Biochemist: The target is a phenazine biosynthesis-like protein from Alphaproteobacteria, and the binder is a nanobody, numbered sequentially.

Target: MRRDGDRLALRLPRLDPAPVDPPEGLGRALGAAPTKVLRAHYAPDEWDDVAVFATEDEVAALAPDFAALVRVGGGAGRSRGVICTAPAAKGGDFVSRYFAPAAGIDEDPFTGSAHGVLVPFWAARLGRDTLSARQISARGGAADCLLGDTVVTLTGRAVTYLRGEIEI

Starting design: QVQLVESGGGLVQPGGSLRLSCAASGFYFEYFTMYWVRQAPGKGPEWLSHMDPVDGYTKYTDSVKGRFTISRDNAKNTLYLQMNSLKPDDTAVYYCVAILFGSIGFAYWGQGTQVTVSS

Co-folded model of the target and the binder:
């Protein structure tokens, strides 16, 4: 049971992504080539890819070919989605967008699980354990992030995430 | 390969109790929200309860609140449902479901275990 004051705090399992060679076709499907790709596994054969871009404007301008994106890196459904991220230029430390057409949503407005992956990555790159994040989809959201040993804590005013609903 | 295997179902009298177990394999259990879902004959699925992986946050649908208790043991990759004060309306196939915490997308489903509450 979450306390009344805890509705603004979300504790996610920490998941450090590891570098991979960019999957063939990923940049083409996204409409821009990332400078680096990492992978976060939730099972031995299921993951999100992390596509790193140099600038916030590059992430903001992405207009993926979602049909092509379904075919990248996820043949029989192995890739769940792609987290696109860059350093923030307009406030905060980093920005993100999340695309998961194979999971039935072209773009997720605010993705809690992606921050369990992004915060370890950006904390290491920026040399800090406290970070400010913005997910810059049309609806979007922002969170203050705290990196722990096994947990990432998000606080702030985020779009309400509907727990207990399953989308097919 | 992912597997979710439910057990502990059976026939029980009204007012009785059962404890369901769900053994999970093939994914990193500690990253997933675990759910119990039931489907009674001729009805759609009913999402009963879930338990988050880190802080143990739980939620229950009104029809089972106070009677059912969800729990998990991450060291054993096992989810549990303690069902007390069972009623005939609780008769259903009970499924274990796993979804990555804080996320949308693919759900892993077990094959289900039958619970029958009858005098």
């Amino acid at each position: 049971m979450r306390r009344d004051g805890d509705r603004l705090a979300l504790r996610l399992p920490r998941l450090d992504p590891a570098p991979v060679d960019p999957p063939e076709g990923l940049g083409r499907a996204l409409g821009a080539a990332p400078t680096k790709v990492l992978r976060a596994h939730y099972a031995p054969d299921e993951w999100d890819d992390v596509a790193v871009f140099a600038t916030e404007d590059e992430v903001a301008a992405l207009a993926p070919d979602f049909a092509a994106l379904v075919r990248v890196g996820g043949g029989a459904g192995r890739s769940r989605g792609v987290i696109c991220t860059a350093p923030a230029a307009k406030g905060g430390d980093f920005v993100s967008r999340y695309f998961a057409p194979a999971a039935g949503i072209d773009e997720d407005p605010f993705t809690g699980s992606a921050h369990g992956v992004l915060v370890p990555f950006w904390a290491a790159r920026l040399g800090r354990d406290t970070l400010s994040a913005r997910q810059i989809s049309a609806r979007g959201g922002a969170a203050d992030c705290l990196l722990g040993d096994t947990v990432v804590t998000l606080t702030g005013r985020a779009v309400t995430y509907l727990r207990g609903e399953i989308e097919i | 390969q992912v597997q979710l295997v439910e057990s502990g179902g059976g026939l029980v009298q009204p007012g009785g109790s059962l404890r369901l177990s769900c053994a999970a394999s093939g994914f990193y259990f500690e990253y997933f929200t675990m759910y119990w879902v039931r489907q009674a004959p001729g009805k759609g699925p009913e999402w009963l309860s879930h338990m988050d992986p880190v802080d143990g946050y739980t939620k229950y649908t009104d029809s089972v609140k106070g009677r059912f208790t969800i729990s998990r043991d991450n060291a054993k990759n096992t989810l549990y449902l303690q069902m007390n004060s069972l009623k005939p309306d609780d008769t259903a196939v009970y499924y274990c479901v796993a979804i990555l915490f804080g996320s949308i997308g693919f759900a892993y489903w077990g094959q289900g275990t039958q619970v029958t509450v009858s005098s």

How does the nanobody sit?

Structural biologist: All structures and outcomes here are predictions, and experiments might disagree. In CDR1, Y28 lies along target H41 to P44, and Y31 against target P13 and L15. In CDR2, D52 forms a salt bridge with target R163. In CDR3, F101 rests on target L10, L12, P13 and R163, while G102 makes backbone hydrogen bonds to target G112 and S113.

Biochemist: What happens in the trial of P53L/G105A?

Structural biologist: Computed binding drops sharply. Binder P53 grazes target P13 and binder G105 grazes target A103, but the variant has no reliable pose. Replacing proline or glycine may disturb loop shape.

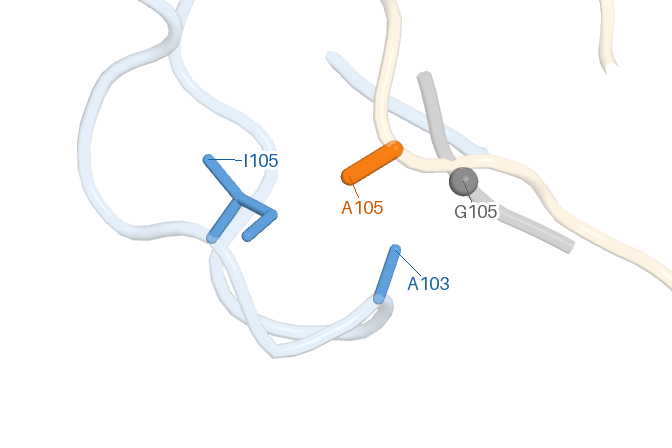
G105A near target A103 and I105, with the old side chain gray, the new one orange and target residues blue. Dashes in these pictures mark polar contacts in a single prediction; the description keeps to bonds found in a majority of the models.

Biochemist: And Y28I/G56E?

Structural biologist: It underperforms in silico. Isoleucine keeps the backbone hydrogen bond and packing with target Y42, but loses H41, A43 and P44, suggesting that this stretch suits a broad ring. Binder position 56 has no stable contact either way.

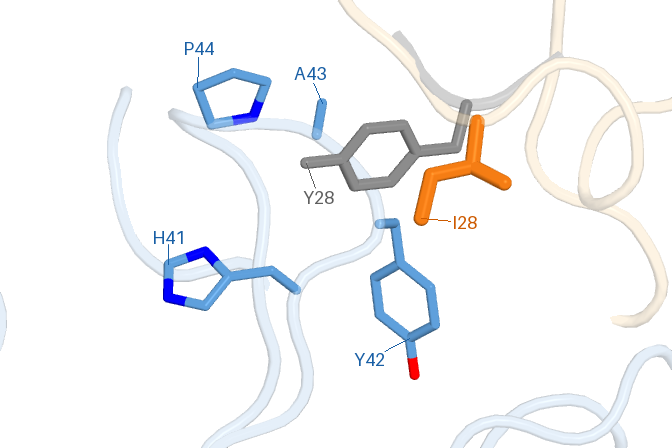
Y28I beside target H41, Y42, A43 and P44.

Biochemist: What about L100D/S103Q?

Structural biologist: Computed binding falls steeply, leaving no dependable pose. Baseline L100 packs against target Y42, R80 and S113, and S103 hydrogen-bonds to R80. Burying a charge in place of leucine could be costly, though glutamine may contribute.

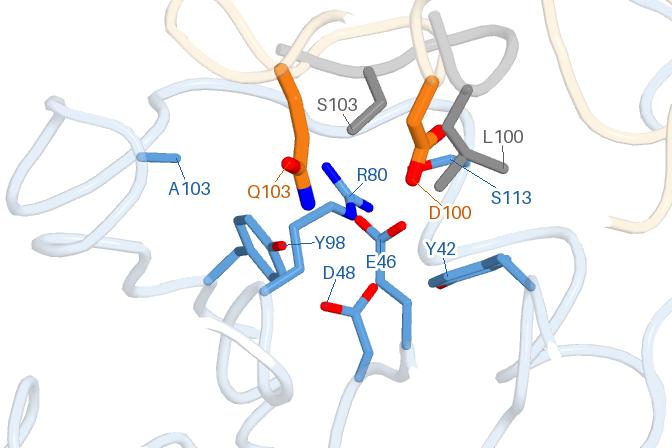
L100D/S103Q laid onto the earlier pose, near target Y42, R80, Y98 and S113.

Biochemist: How does G56R/F101W fare?

Structural biologist: It underperforms the baseline in silico. Tryptophan trades target P13 for I166 and a hydrogen bond to the R11 backbone. The pose shifts, perhaps to accommodate the larger ring, and binder L100 and I104 lose contacts with target R80. The new arginine finds no lasting partner.

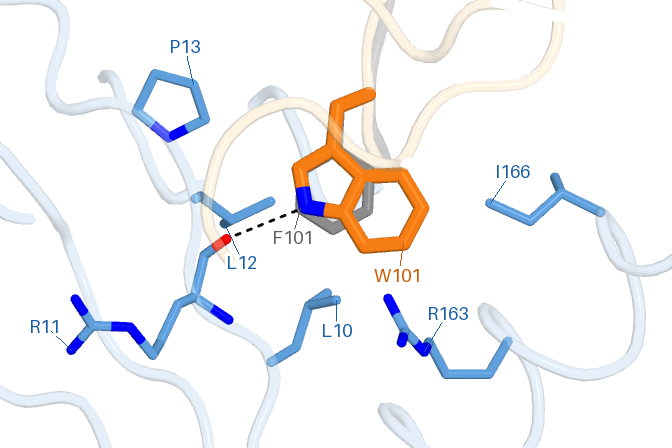
F101W among target L10, L12, P13, R163 and I166.

Biochemist: And V54N/S103H?

Structural biologist: Computed binding goes far down, and the placement becomes uncertain. Baseline V54 nestles among target R11, L12, P13 and V151, a largely nonpolar patch that probably suits asparagine poorly. Histidine also replaces the serine bonded to target R80, so the cause is unresolved.

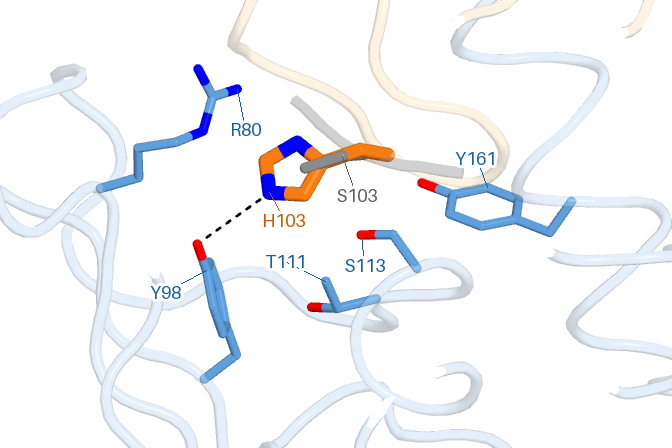
S103H near target R80, Y98 and S113.

Biochemist: What does D52E/I104V do?

Structural biologist: It outperforms in silico and becomes the baseline. Glutamate retains the salt bridge to target R163. Valine keeps the backbone hydrogen bond to target R80 and packing on I105, but loses D108. Glutamate's longer reach might help, although the contacts don't explain the gain.

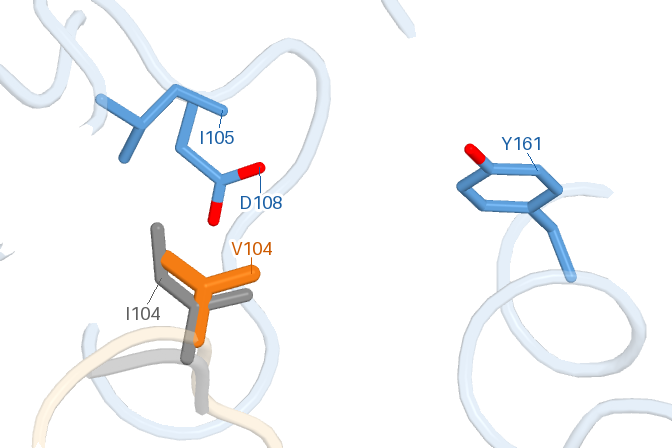
I104V beside target I105 and D108.

Biochemist: How about Y57N/S103F?

Structural biologist: Computed binding goes down. Phenylalanine replaces serine's hydrogen bonds to target R80 and S113 with broad packing, including Y98, A103 and I105. Neighboring binder V104 loses its hold on target R80 and I105, so the ring may crowd the loop. Binder position 57 only brushes the target either way.

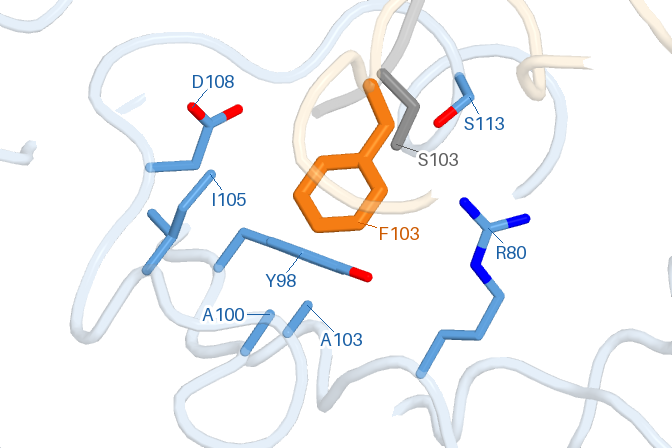
S103F among target R80, Y98, A103, I105 and S113.

Biochemist: And E52A/L100H?

Structural biologist: It underperforms badly in silico, with no trustworthy pose. Alanine cannot form the salt bridge to target R163, and histidine puts a polar ring where leucine meets target Y42. Either could account for the loss.

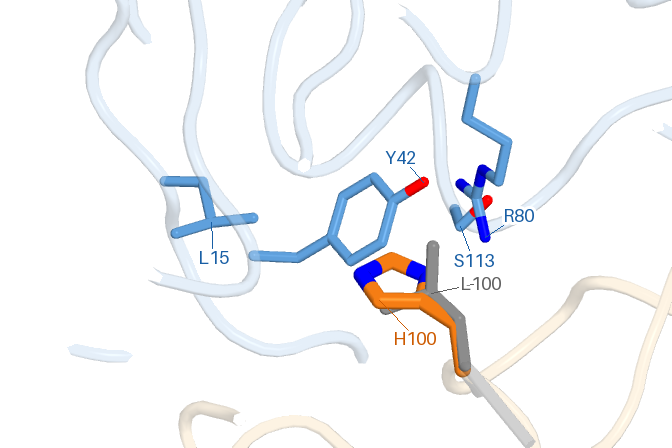
L100H near target Y42, R80 and S113.

Biochemist: What comes of Y31F/K59Y?

Structural biologist: Computed binding is essentially unchanged, so the baseline stays. Phenylalanine covers target P13, L15 and Y42 just as tyrosine does, suggesting that the hydroxyl is dispensable. Binder position 59 goes from no stable contact to skimming target R163.

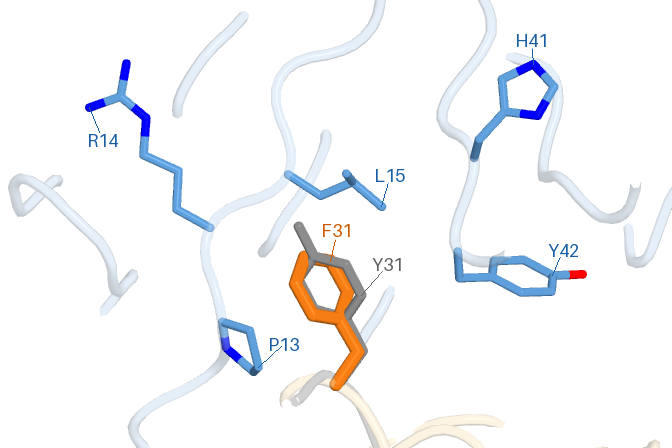
Y31F beside target P13, L15 and Y42.

Biochemist: And F101V/G102F?

Structural biologist: Computed binding goes up, and both substitutions carry forward. Valine largely gives up the packing on target L10 and L12, which the new F102 takes over while preserving the backbone hydrogen bonds to target G112 and S113. The ring effectively moves one position along, plausibly reaching these leucines from a better angle.

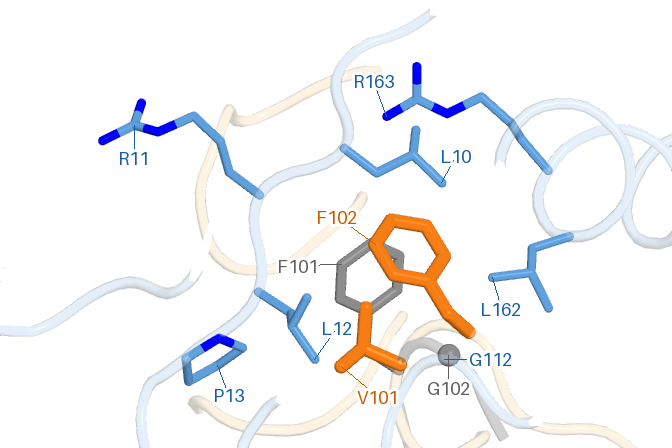
F101V/G102F near target L10, L12, G112 and L162.

Biochemist: What about Y31M/Y35W?

Structural biologist: In silico, it underperforms by a wide margin. Methionine keeps target P13 and L15 and adds Y42, while tryptophan packs on target I166 as tyrosine does. These contacts leave the drop unexplained.

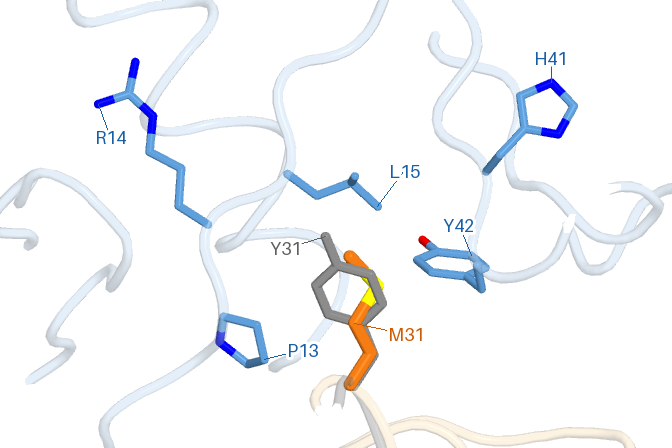
Y31M beside target P13, L15 and Y42.

Biochemist: How does G26R/Y31R do?

Structural biologist: Computed binding plunges, and no convincing pose emerges. Baseline G26 lies lightly against target A43 and P44, perhaps with little room for arginine. Binder Y31 covers nonpolar target P13 and L15, an unlikely home for a charge.

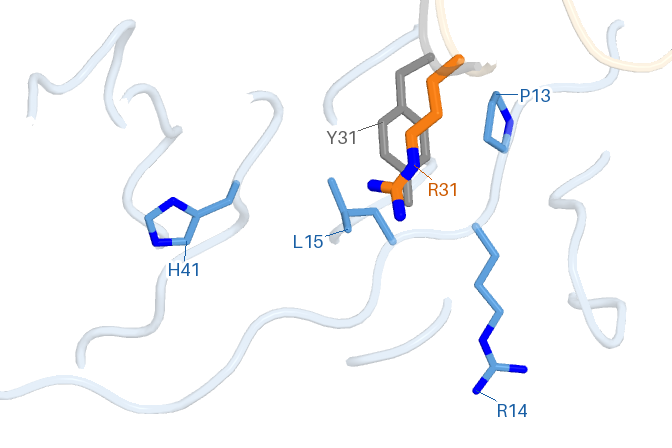
Y31R laid onto the earlier pose, near target P13, R14 and L15.

Biochemist: And F32I/Y35R?

Structural biologist: This pair heavily underperforms in silico and lacks a reliable pose. It removes the binder rings resting on target Y42 and I166, respectively. Both surfaces may prefer aromatic partners, but the effects cannot be separated.

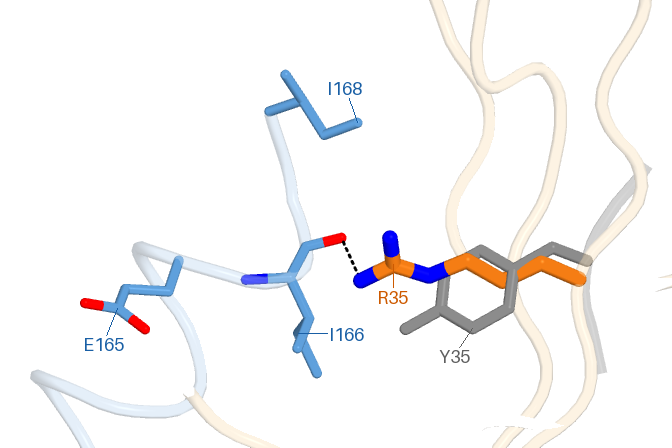
Y35R near target E165, I166 and I168.

Biochemist: What happens with S103N/A107R?

Structural biologist: It outperforms in silico, giving a new baseline. In the preceding baseline, serine only grazes target R80 and S113, whereas asparagine hydrogen-bonds to Y98 and S113. Its short amide seems to suit these hydroxyl-bearing residues. Binder position 107 has no stable contact before or after, though an indirect contribution is possible.

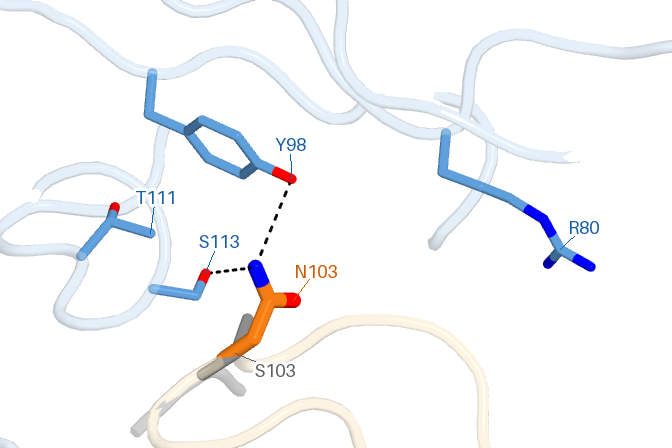
S103N among target R80, Y98, T111 and S113.

Biochemist: And F32M/Y57N?

Structural biologist: Computed binding goes down markedly, with no dependable placement. Baseline F32 packs on target Y42, and Y57 now packs on target R163. Losing either flat ring could weaken the fit.

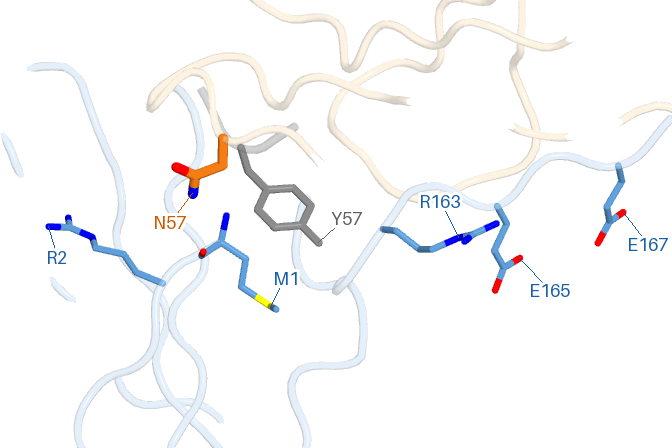
Y57N near target R163, E165 and E167.

Biochemist: Which design is best overall?

Structural biologist: The one carrying D52E/F101V/G102F/S103N/I104V/A107R. It far outperforms the start in silico, with a confidently predicted interface.

Final design: QVQLVESGGGLVQPGGSLRLSCAASGFYFEYFTMYWVRQAPGKGPEWLSHMEPVDGYTKYTDSVKGRFTISRDNAKNTLYLQMNSLKPDDTAVYYCVAILVFNVGFRYWGQGTQVTVSS

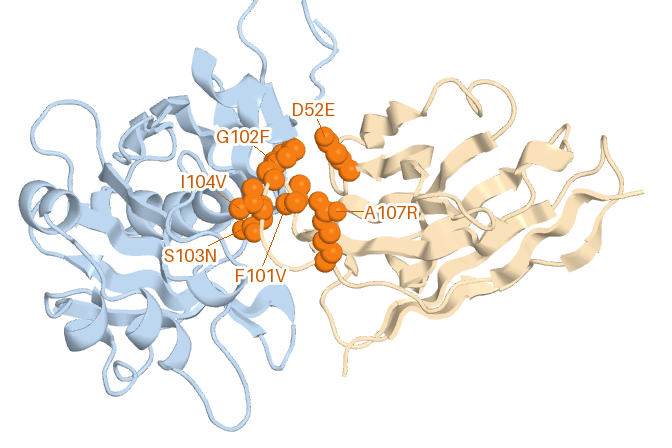
The final complex, with the target pale blue, the binder pale orange and side chains that differ from the start as orange spheres.

Biochemist: So what does this target want from a binder?

Structural biologist: Substitutions come in pairs here, so individual preferences are inferences. The predictions favor aromatic binder residues at 28 and 32 against target Y42, and at 31 against P13 and L15. They favor an acid at binder 52 facing target R163, with nonpolar V54 and L100 on their hydrophobic patches. In the final model, binder D55 also forms salt bridges with target R11 and R163, and binder K59 with target E165.

In CDR3, they favor a small residue at 101 beside phenylalanine at 102, covering target L10 and L12 while its backbone bonds to G112 and S113. A compact polar residue such as asparagine suits binder 103, facing target Y98 and S113. They argue against bulkier side chains there, polar replacements at 54 or 100, and stripping the rings from CDR1.